Biochemist: The target is a Pseudomonas chemotaxis protein: MKVSLSVAGLARSNESEKNSDIGESDLSATIRQLLKLIRELKAQLAEKMAELQALMAQQGLDAETRQMRAQALQTEVGSLSGALSSANAQLVKVIREEGLSAEQSASIASLM

The starting binder is an antibody Fv: VH: EVQLVQSGPEVKKPGASIKVSCRASGYDFTGYLITWVRQAPGQGLEWMGWIADFNGDTNSAQKFQGRVTMTTDTSTSTAYMEVRSLRSDDTAVYYCARTPFIIGMPLSIDYWGQGTLVTVSS VL: DIVMTQSPLSLPVTLGQPASISCRSSRGPPRIFGPFLLNWFQQRPGQSPRRLIHNVFMRDSGVPDRFSGSGSRTDFTLKISRVEAEDVGVYYCMQSDKAPATFGQGTKVEIK

Computed backbone of the complex, before any changes:
Amino acid sequence: MKVSLSVAGLARSNESEKNSDIGESDLSATIRQLLKLIRELKAQLAEKMAELQALMAQQGLDAETRQMRAQALQTEVGSLSGALSSANAQLVKVIREEGLSAEQSASIASLM
Amino acid sequence: EVQLVQSGPEVKKPGASIKVSCRASGYDFTGYLITWVRQAPGQGLEWMGWIADFNGDTNSAQKFQGRVTMTTDTSTSTAYMEVRSLRSDDTAVYYCARTPFIIGMPLSIDYWGQGTLVTVSS
Amino acid sequence: DIVMTQSPLSLPVTLGQPASISCRSSRGPPRIFGPFLLNWFQQRPGQSPRRLIHNVFMRDSGVPDRFSGSGSRTDFTLKISRVEAEDVGVYYCMQSDKAPATFGQGTKVEIK
């Protein structure tokens, strides 16, 4: 009861702090949104890769079940990788359209 | 269909230079790196470096720094790699290869050109 | 530089039998994406290399499911569950996690 209300408030607060460096940057709103999306996709991809690695290390699992579950995780990883590539391609496009310098592009890399 | 088409084989004398071209098609050239890898006869693969078309950044193995120049021409979707001061042990097949990336993080080579044999002999 | 060491360097196999290729890195990953960016390439005689596996476990599109990758930290394996005649060639592992990217020495697979 009381914990659920605190958790909702804390979750909103943590989300704000999570990307504060991006929000405080002098980059355009479009670039800031893409950086936040890329960070979220990287986190989701890392989580699914860790799940896949744990599955492959699991002992006592029959080969057919392991293969079926691995295929499902590989599909999720492929989808996340595709989304991440698309977001990165969009970021590259926006950087060129806004005429950012190599120095500004390096600043973006630090926020990734 | 992603394609990387390289210039034809060449014979060079020691001390000369060679510039290998790699014309890309079937994808947005500015969104990927071009990586260069060589393979001496009967030997394994040796990573040389990469170039990013969108901002001109390069990264190369220390062994090649000072002798190798990588460039791109965005208008023709073509990458170039030049090796100067050739020696006989530079005889190899030179490959260009496409490398996806996230800004600040190159990923894995996914497509390879057909290779360019460069023979260095007196 | 991270040194990638393959074993064996020569692997004669009988058609229909399993084959296993080991790849060991001199350093572990810095945990940028979790799993180490370890890739496997096949080079058939007279051809350019072709990627089989990326990110340790991820089979490329069009690669037969008899190929699988496994491993963690510094020890990685490519397995062929049932070798076919078309599998003759040289296999390379590659790390792309730290510049410069580096290849193993290659493992020549032949039918005996």
């Amino acid at each position: 009861m009381k914990v659920s209300l605190s958790v909702a408030g804390l979750a909103r607060s943590n989300e704000s702090e999570k990307n504060s460096d991006i929000g405080e940057s002098d980059l355009s709103a479009t670039i800031r949104q893409l950086l936040k999306l890329i960070r979220e996709l990287k986190a989701q991809l890392a989580e699914k890769m860790a799940e896949l690695q744990a599955l492959m290390a699991q002992q006592g699992l029959d080969a057919e079940t392991r293969q079926m579950r691995a295929q499902a995780l590989q599909t999720e990883v492929g989808s996340l990788s595709g989304a991440l590539s698309s977001a990165n391609a969009q970021l590259v496009k926006v950087i060129r359209e806004e005429g950012l310098s190599a120095e500004q592009s390096a600043s973006i890399a630090s926020l990734m | 269909e992603v394609q990387l088409v390289q210039s034809g084989p060449e014979v060079k004398k020691p001390g000369a230079s060679i510039k290998v071209s790699c014309r890309a098609s079937g994808y947005d050239f500015t969104g990927y790196l071009i990586t260069w890898v060589r393979q001496a006869p009967g030997q394994g693969l040796e990573w040389m470096g990469w170039i990013a078309d969108f901002n001109g950044d390069t990264n190369s193995a220390q062994k090649f720094q000072g002798r190798v120049t990588m460039t791109t021409d965005t208008s023709t979707s073509t990458a170039y790699m030049e090796v100067r001061s050739l020696r006989s042990d530079d005889t190899a097949v030179y490959y260009c290869a496409r490398t996806p990336f996230i800004i600040g993080m190159p990923l894995s080579i996914d497509y390879w050109g057909q290779g360019t044999l460069v023979t260095v002999s007196s | 530089d991270i040194v990638m060491t393959q074993s064996p360097l020569s692997l004669p196999v009988t058609l229909g039998q399993p084959a296993s290729i080991s790849c060991r890195s001199s350093r572990g990953p810095p945990r940028i994406f979790g799993p180490f960016l370890l890739n496997w390439f096949q080079q058939r005689p007279g051809q350019s290399p072709r990627r089989l596996i990326h990110n340790v476990f991820m089979r490329d599109s069009g690669v037969p499911d008899r190929f699988s990758g496994s491993g963690s930290r510094t020890d990685f394996t490519l397995k062929i569950s049932r070798v076919e005649a078309e599998d003759v060639g040289v296999y390379y592992c590659m790390q792309s996690d730290k510049a410069p990217a580096t290849f193993g020495q290659g493992t020549k697979v032949e039918i005996k």

Where do they meet?

Structural biologist: Every structure and binding effect here is predicted by computation, not measured. Numbering is sequential along each chain; antibody residues carry VH or VL, and unprefixed residues are the target's.

The site is almost entirely helical. In CDR-H3, the backbones of VH F101 and VH I103 hydrogen-bond to N88, while the loop's side chains cover L84, L91, V92, A109 and M112. VH F54 also meets V92, and VH T30 hydrogen-bonds to R96. In CDR-L2, VL F57 lies against M49, L52, Q53 and M56, and VL M58 against Q74 and V77.

Biochemist: Does the VH I102L mutant bind less well than this starting baseline?

Structural biologist: No, it is predicted to bind about as well. Isoleucine at this CDR-H3 position touches L84, and leucine also reaches K42 and N88. The wider contact brings no evident gain, so the baseline stays.

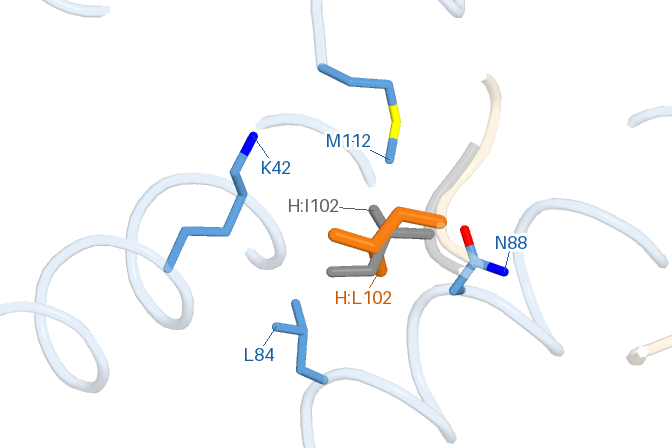
VH I102L, with the old side chain gray, the new one orange, and target residues K42, L84, N88 and M112 blue. In every panel, a dashed line is a polar contact in that particular model; the description keeps to bonds found in a majority of the models.

Biochemist: Does VH I103T push affinity up or down?

Structural biologist: Far down, by prediction. Isoleucine sits among L91, V92, A109 and M112, whereas the threonine mutant cannot be placed reliably. A smaller, polar side chain probably suits that hydrophobic patch poorly.

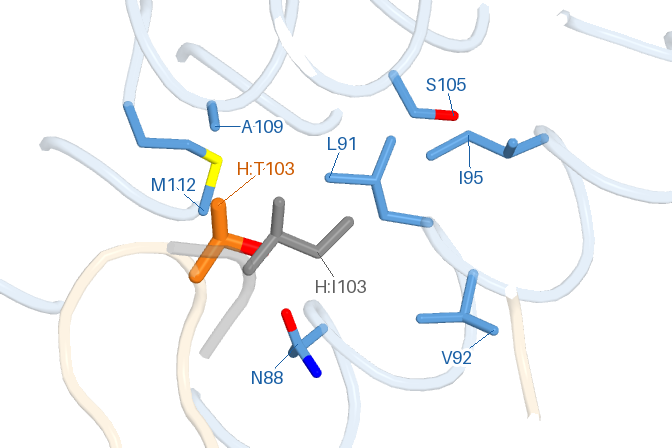
VH I103T laid onto the baseline pose, near N88, L91, V92, A109 and M112.

Biochemist: Evaluate the effect of VL P35Q on affinity.

Structural biologist: Computed affinity increases, and this becomes the baseline. The CDR-L1 proline has no stable target contact, and glutamine only grazes Q53. That hardly explains the gain, though replacing proline may let the loop settle differently.

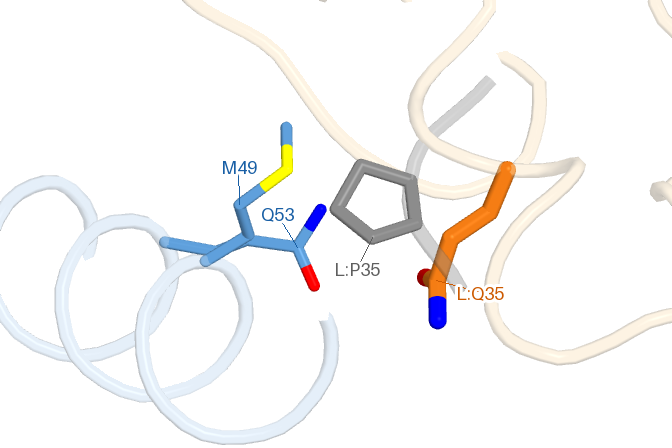
VL P35Q beside M49 and Q53.

Biochemist: Would VH T30A compromise the binder's hold?

Structural biologist: Unlikely; the modelled hold stays about the same. Alanine gives up this CDR-H1 threonine's hydrogen bond and packing with R96, merely brushing it and V92. The bond appears dispensable, but with nothing gained, threonine stays.

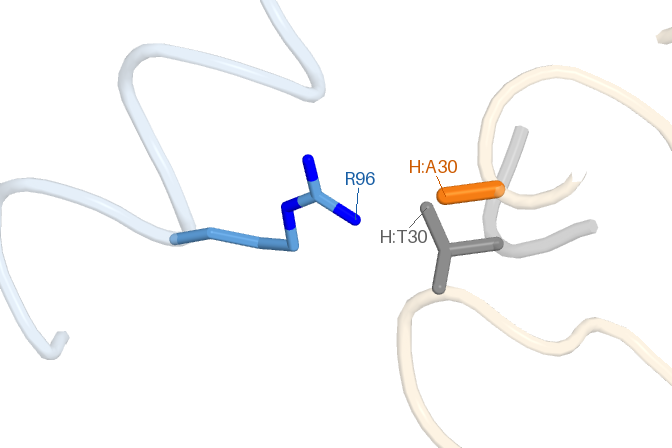
VH T30A beside R96.

Biochemist: Does VH I102H bind less well than the baseline?

Structural biologist: Yes, far less well in the prediction. Isoleucine rests on L84, but with histidine no dependable binding arrangement emerges. A rigid, polar ring may be a poor partner for that aliphatic surface.

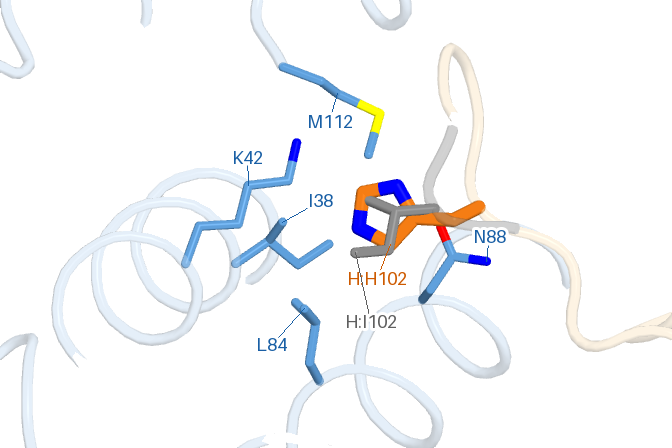
VH I102H with I38, K42, L84, N88 and M112.

Biochemist: Which way does VL I32Q/F36P move affinity?

Structural biologist: Neither way, the predictions suggest. These CDR-L1 positions make no lasting target contact before or after, which may explain their tolerance. Neither substitution is kept.

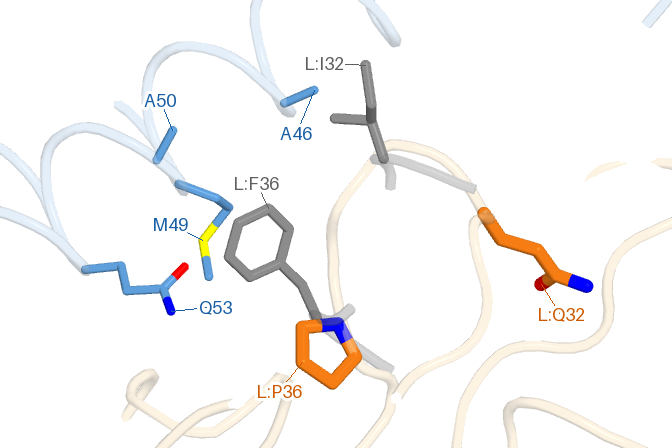
VL I32Q/F36P with A46, M49, A50 and Q53.

Biochemist: What is the effect of VL F57N?

Structural biologist: Predicted affinity decreases sharply. The CDR-L2 phenylalanine lies across L52, Q53 and M56 in the baseline, while the mutant has no trustworthy placement. Small, polar asparagine presumably cannot replace the ring's broad nonpolar face.

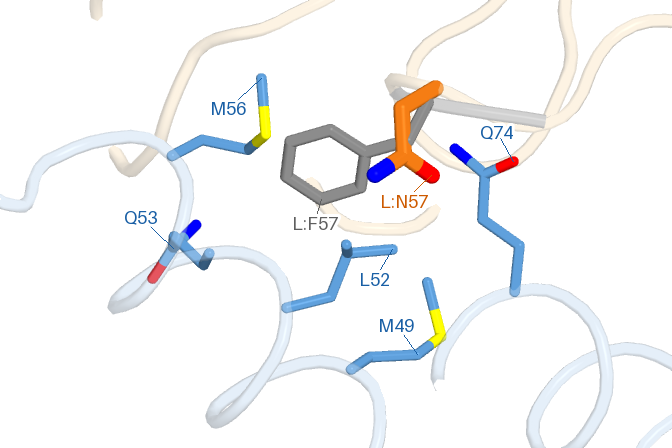
VL F57N laid onto the baseline pose, near M49, L52, Q53 and M56.

Biochemist: Would VH I103L loosen the hold?

Structural biologist: Yes, it is expected to loosen greatly. Leucine preserves the backbone hydrogen bond to N88 and the baseline's contacts with I108, A109 and M112, but loses L91 and V92. The two side chains are isomers, so shape seems to matter: isoleucine branches closer to the backbone, which may let it cover the whole patch.

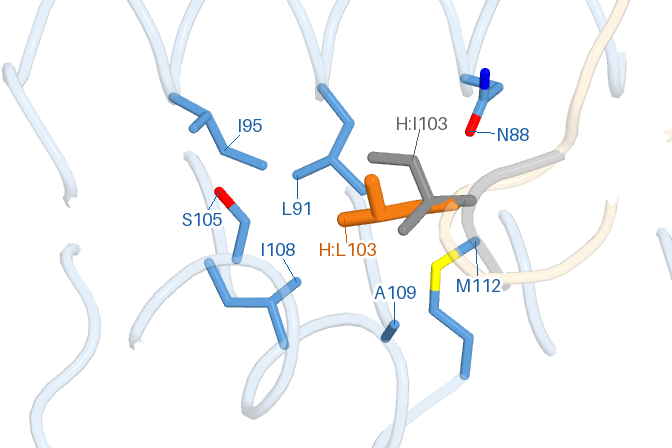
VH I103L among N88, L91, I108, A109 and M112.

Biochemist: Is VL F36S a weaker binder than the baseline?

Structural biologist: No, its computed binding is about equal. Neither phenylalanine nor serine engages the target consistently, so the ring appears to contribute little. The baseline is unchanged.

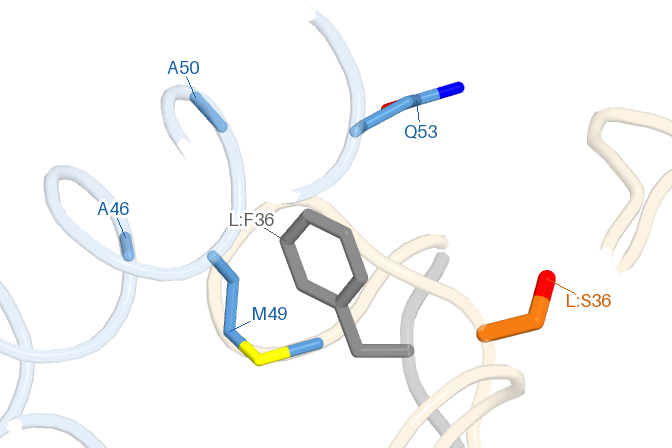
VL F36S with A46, M49, A50 and Q53.

Biochemist: Does VH F54Y/I102L send affinity up or down?

Structural biologist: Up, by prediction, and the pair joins the baseline. In CDR-H2, tyrosine keeps the contact with V92 and adds R96. Leucine again extends from L84 to K42 and N88, while VH T30 loses its hydrogen bond to R96. Leucine alone is neutral in the starting design, but tyrosine is never tested alone, so the gain cannot be assigned to either.

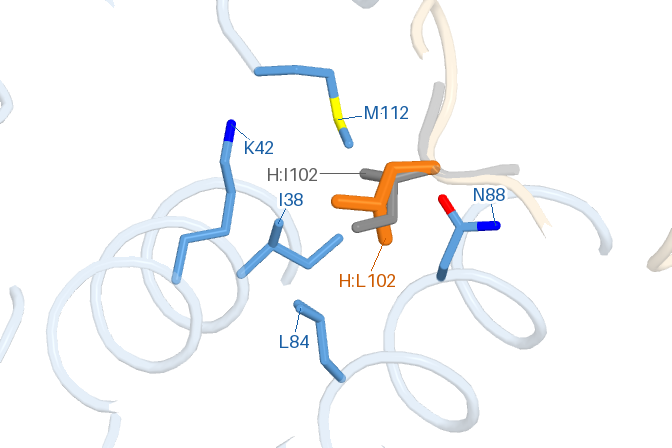
The VH I102L substitution of the pair, with I38, K42, L84, N88 and M112.

Biochemist: Assess what VH T30D does to affinity.

Structural biologist: No discernible effect is predicted. Threonine now only skims V92 and R96, whereas aspartate lies against R96 and forms a salt bridge. The cost of stripping water from the charges may cancel their attraction. Threonine stays.

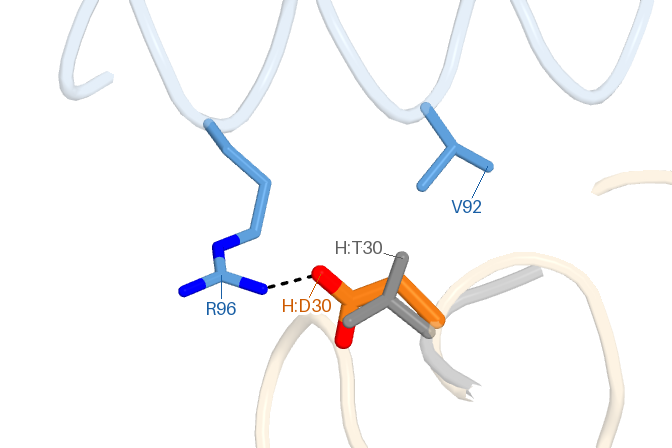
VH T30D beside V92 and R96.

Biochemist: Is VH G31T likely to compromise the hold?

Structural biologist: Unlikely; the modelled hold tightens, making this the baseline. Glycine has no persistent target contact, but threonine rests against A89, and neighbouring VH T30 regains its hydrogen bond to R96. The added packing may help, as may a less flexible CDR-H1.

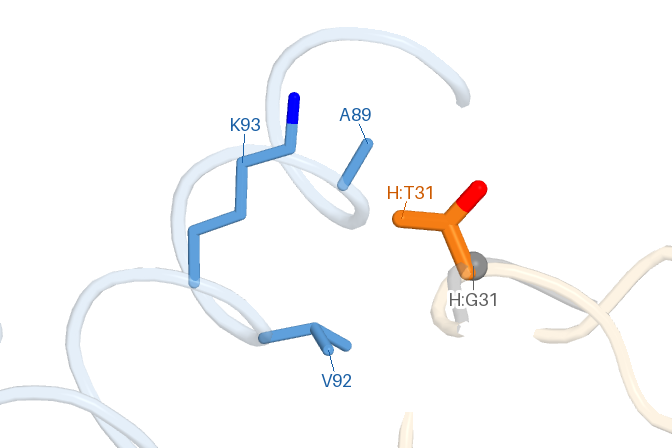
VH G31T beside A89, V92 and K93.

Biochemist: Does VH I103A/VL N55W bind less well than the baseline?

Structural biologist: Yes, predicted binding is far weaker, with no reliable arrangement of the complex. In the baseline, VH I103 spans L91, V92, I108, A109 and M112, while VL N55 in CDR-L2 just brushes M49. Shrinking the isoleucine is a plausible cause, given the other substitutions there, but the bulky tryptophan could also contribute.

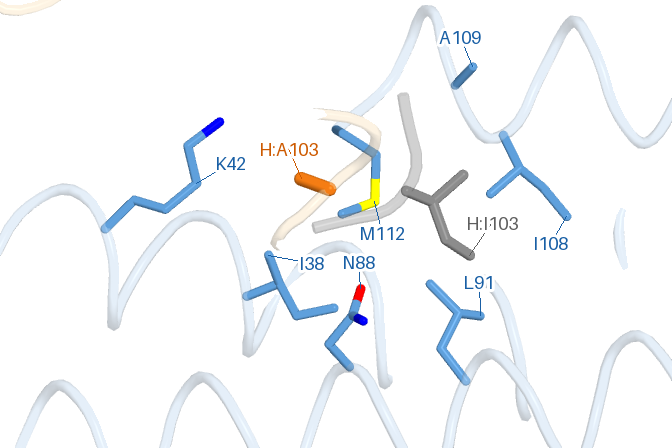
VH I103A laid onto the baseline pose, near N88, L91, I108, A109 and M112.

Biochemist: In which direction does VH L102V push affinity?

Structural biologist: Down, as computed. Valine keeps L84 but loses K42 and N88, and VL F57 loses its contact with M49. Valine may simply be too small. The missing K42 and N88 contacts are probably not the whole reason, since isoleucine lacks them too and matches leucine in the starting design.

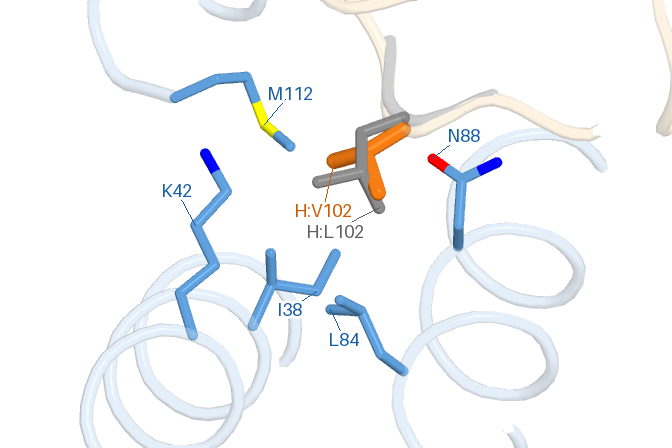
VH L102V with I38, K42, L84, N88 and M112.

Biochemist: How does VH L102F affect affinity?

Structural biologist: Predicted affinity decreases steeply. Phenylalanine retains K42, L84 and N88 and adds M112. However, VH I103 trades V92 for I95, and VL F33 loses its contact with L84. The larger ring seems to gain its reach by disturbing its neighbours, and leucine stays.

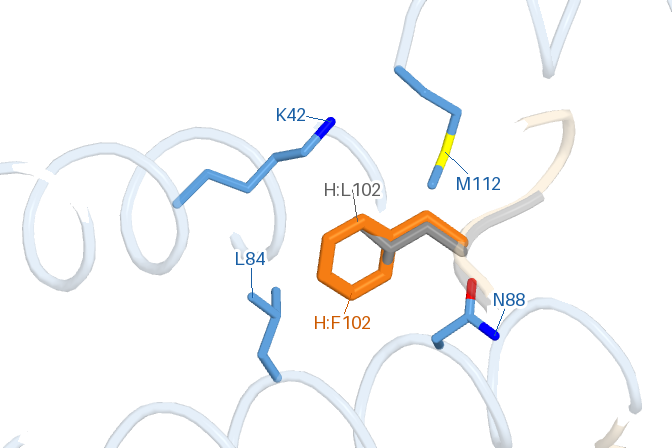
VH L102F with K42, L84, N88 and M112.

Biochemist: Would VH T30S weaken the hold?

Structural biologist: Unlikely; the hold is expected to stay much the same. Serine keeps the hydrogen bond to R96 but loses threonine's packing against it, suggesting that the methyl group matters little. The baseline stands.

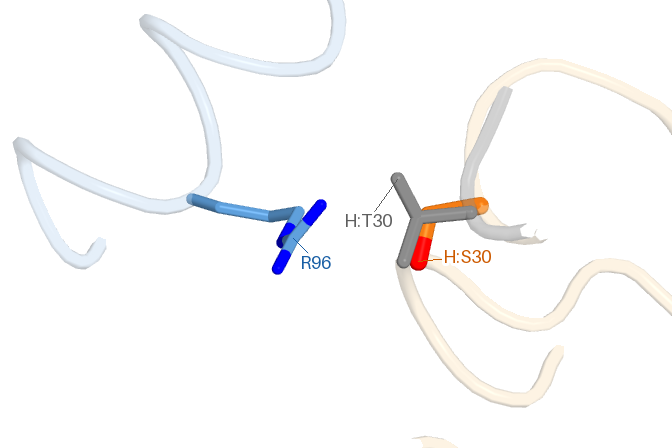
VH T30S beside R96.

Biochemist: Which design comes out best overall?

Structural biologist: The one carrying VH G31T/F54Y/I102L and VL P35Q, which is predicted to bind far better than the start: VH: EVQLVQSGPEVKKPGASIKVSCRASGYDFTTYLITWVRQAPGQGLEWMGWIADYNGDTNSAQKFQGRVTMTTDTSTSTAYMEVRSLRSDDTAVYYCARTPFLIGMPLSIDYWGQGTLVTVSS VL: DIVMTQSPLSLPVTLGQPASISCRSSRGPPRIFGQFLLNWFQQRPGQSPRRLIHNVFMRDSGVPDRFSGSGSRTDFTLKISRVEAEDVGVYYCMQSDKAPATFGQGTKVEIK

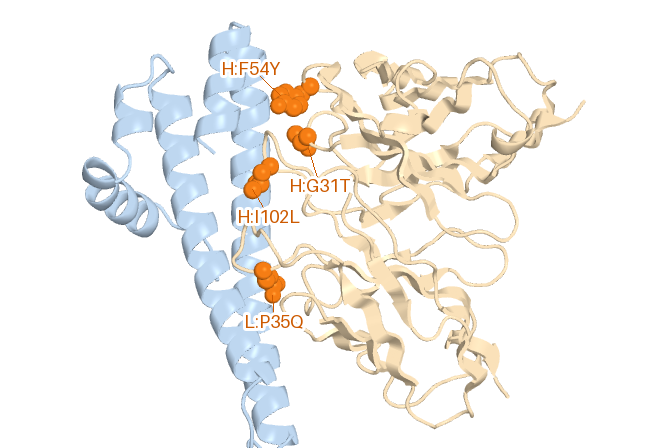
The whole final complex, with the target pale blue, the binder pale orange, and side chains that differ from the start as orange spheres.

Biochemist: What does this target want from a binder?

Structural biologist: The predictions favor closely fitted hydrophobic side chains around the backbone hydrogen bonds from VH F101 and VH I103 to N88. They prefer isoleucine at VH 103, covering L91, V92, I108, A109 and M112, and a medium aliphatic residue, leucine or isoleucine, at VH 102 against L84. At VL 57 they favor phenylalanine across M49, L52, Q53 and M56, although asparagine is the only comparison.

Around that core they favor threonine at VH 31 against A89, tyrosine at VH 54 together with leucine at VH 102, and glutamine at VL 35, which meets M49 in the final model. That model also has a salt bridge from VH D28 to K93, VL F33 against K42, L45 and L84, and VL M58 against Q74 and V77, though no mutant tests their importance.

VH 30, VL 32 and VL 36 tolerate the substitutions tried, and even a salt bridge to R96 adds no predicted affinity. The changes to avoid are shrinking or rebranching VH I103, putting a ring or the smaller valine at VH 102, and exchanging VL F57 for a small polar residue.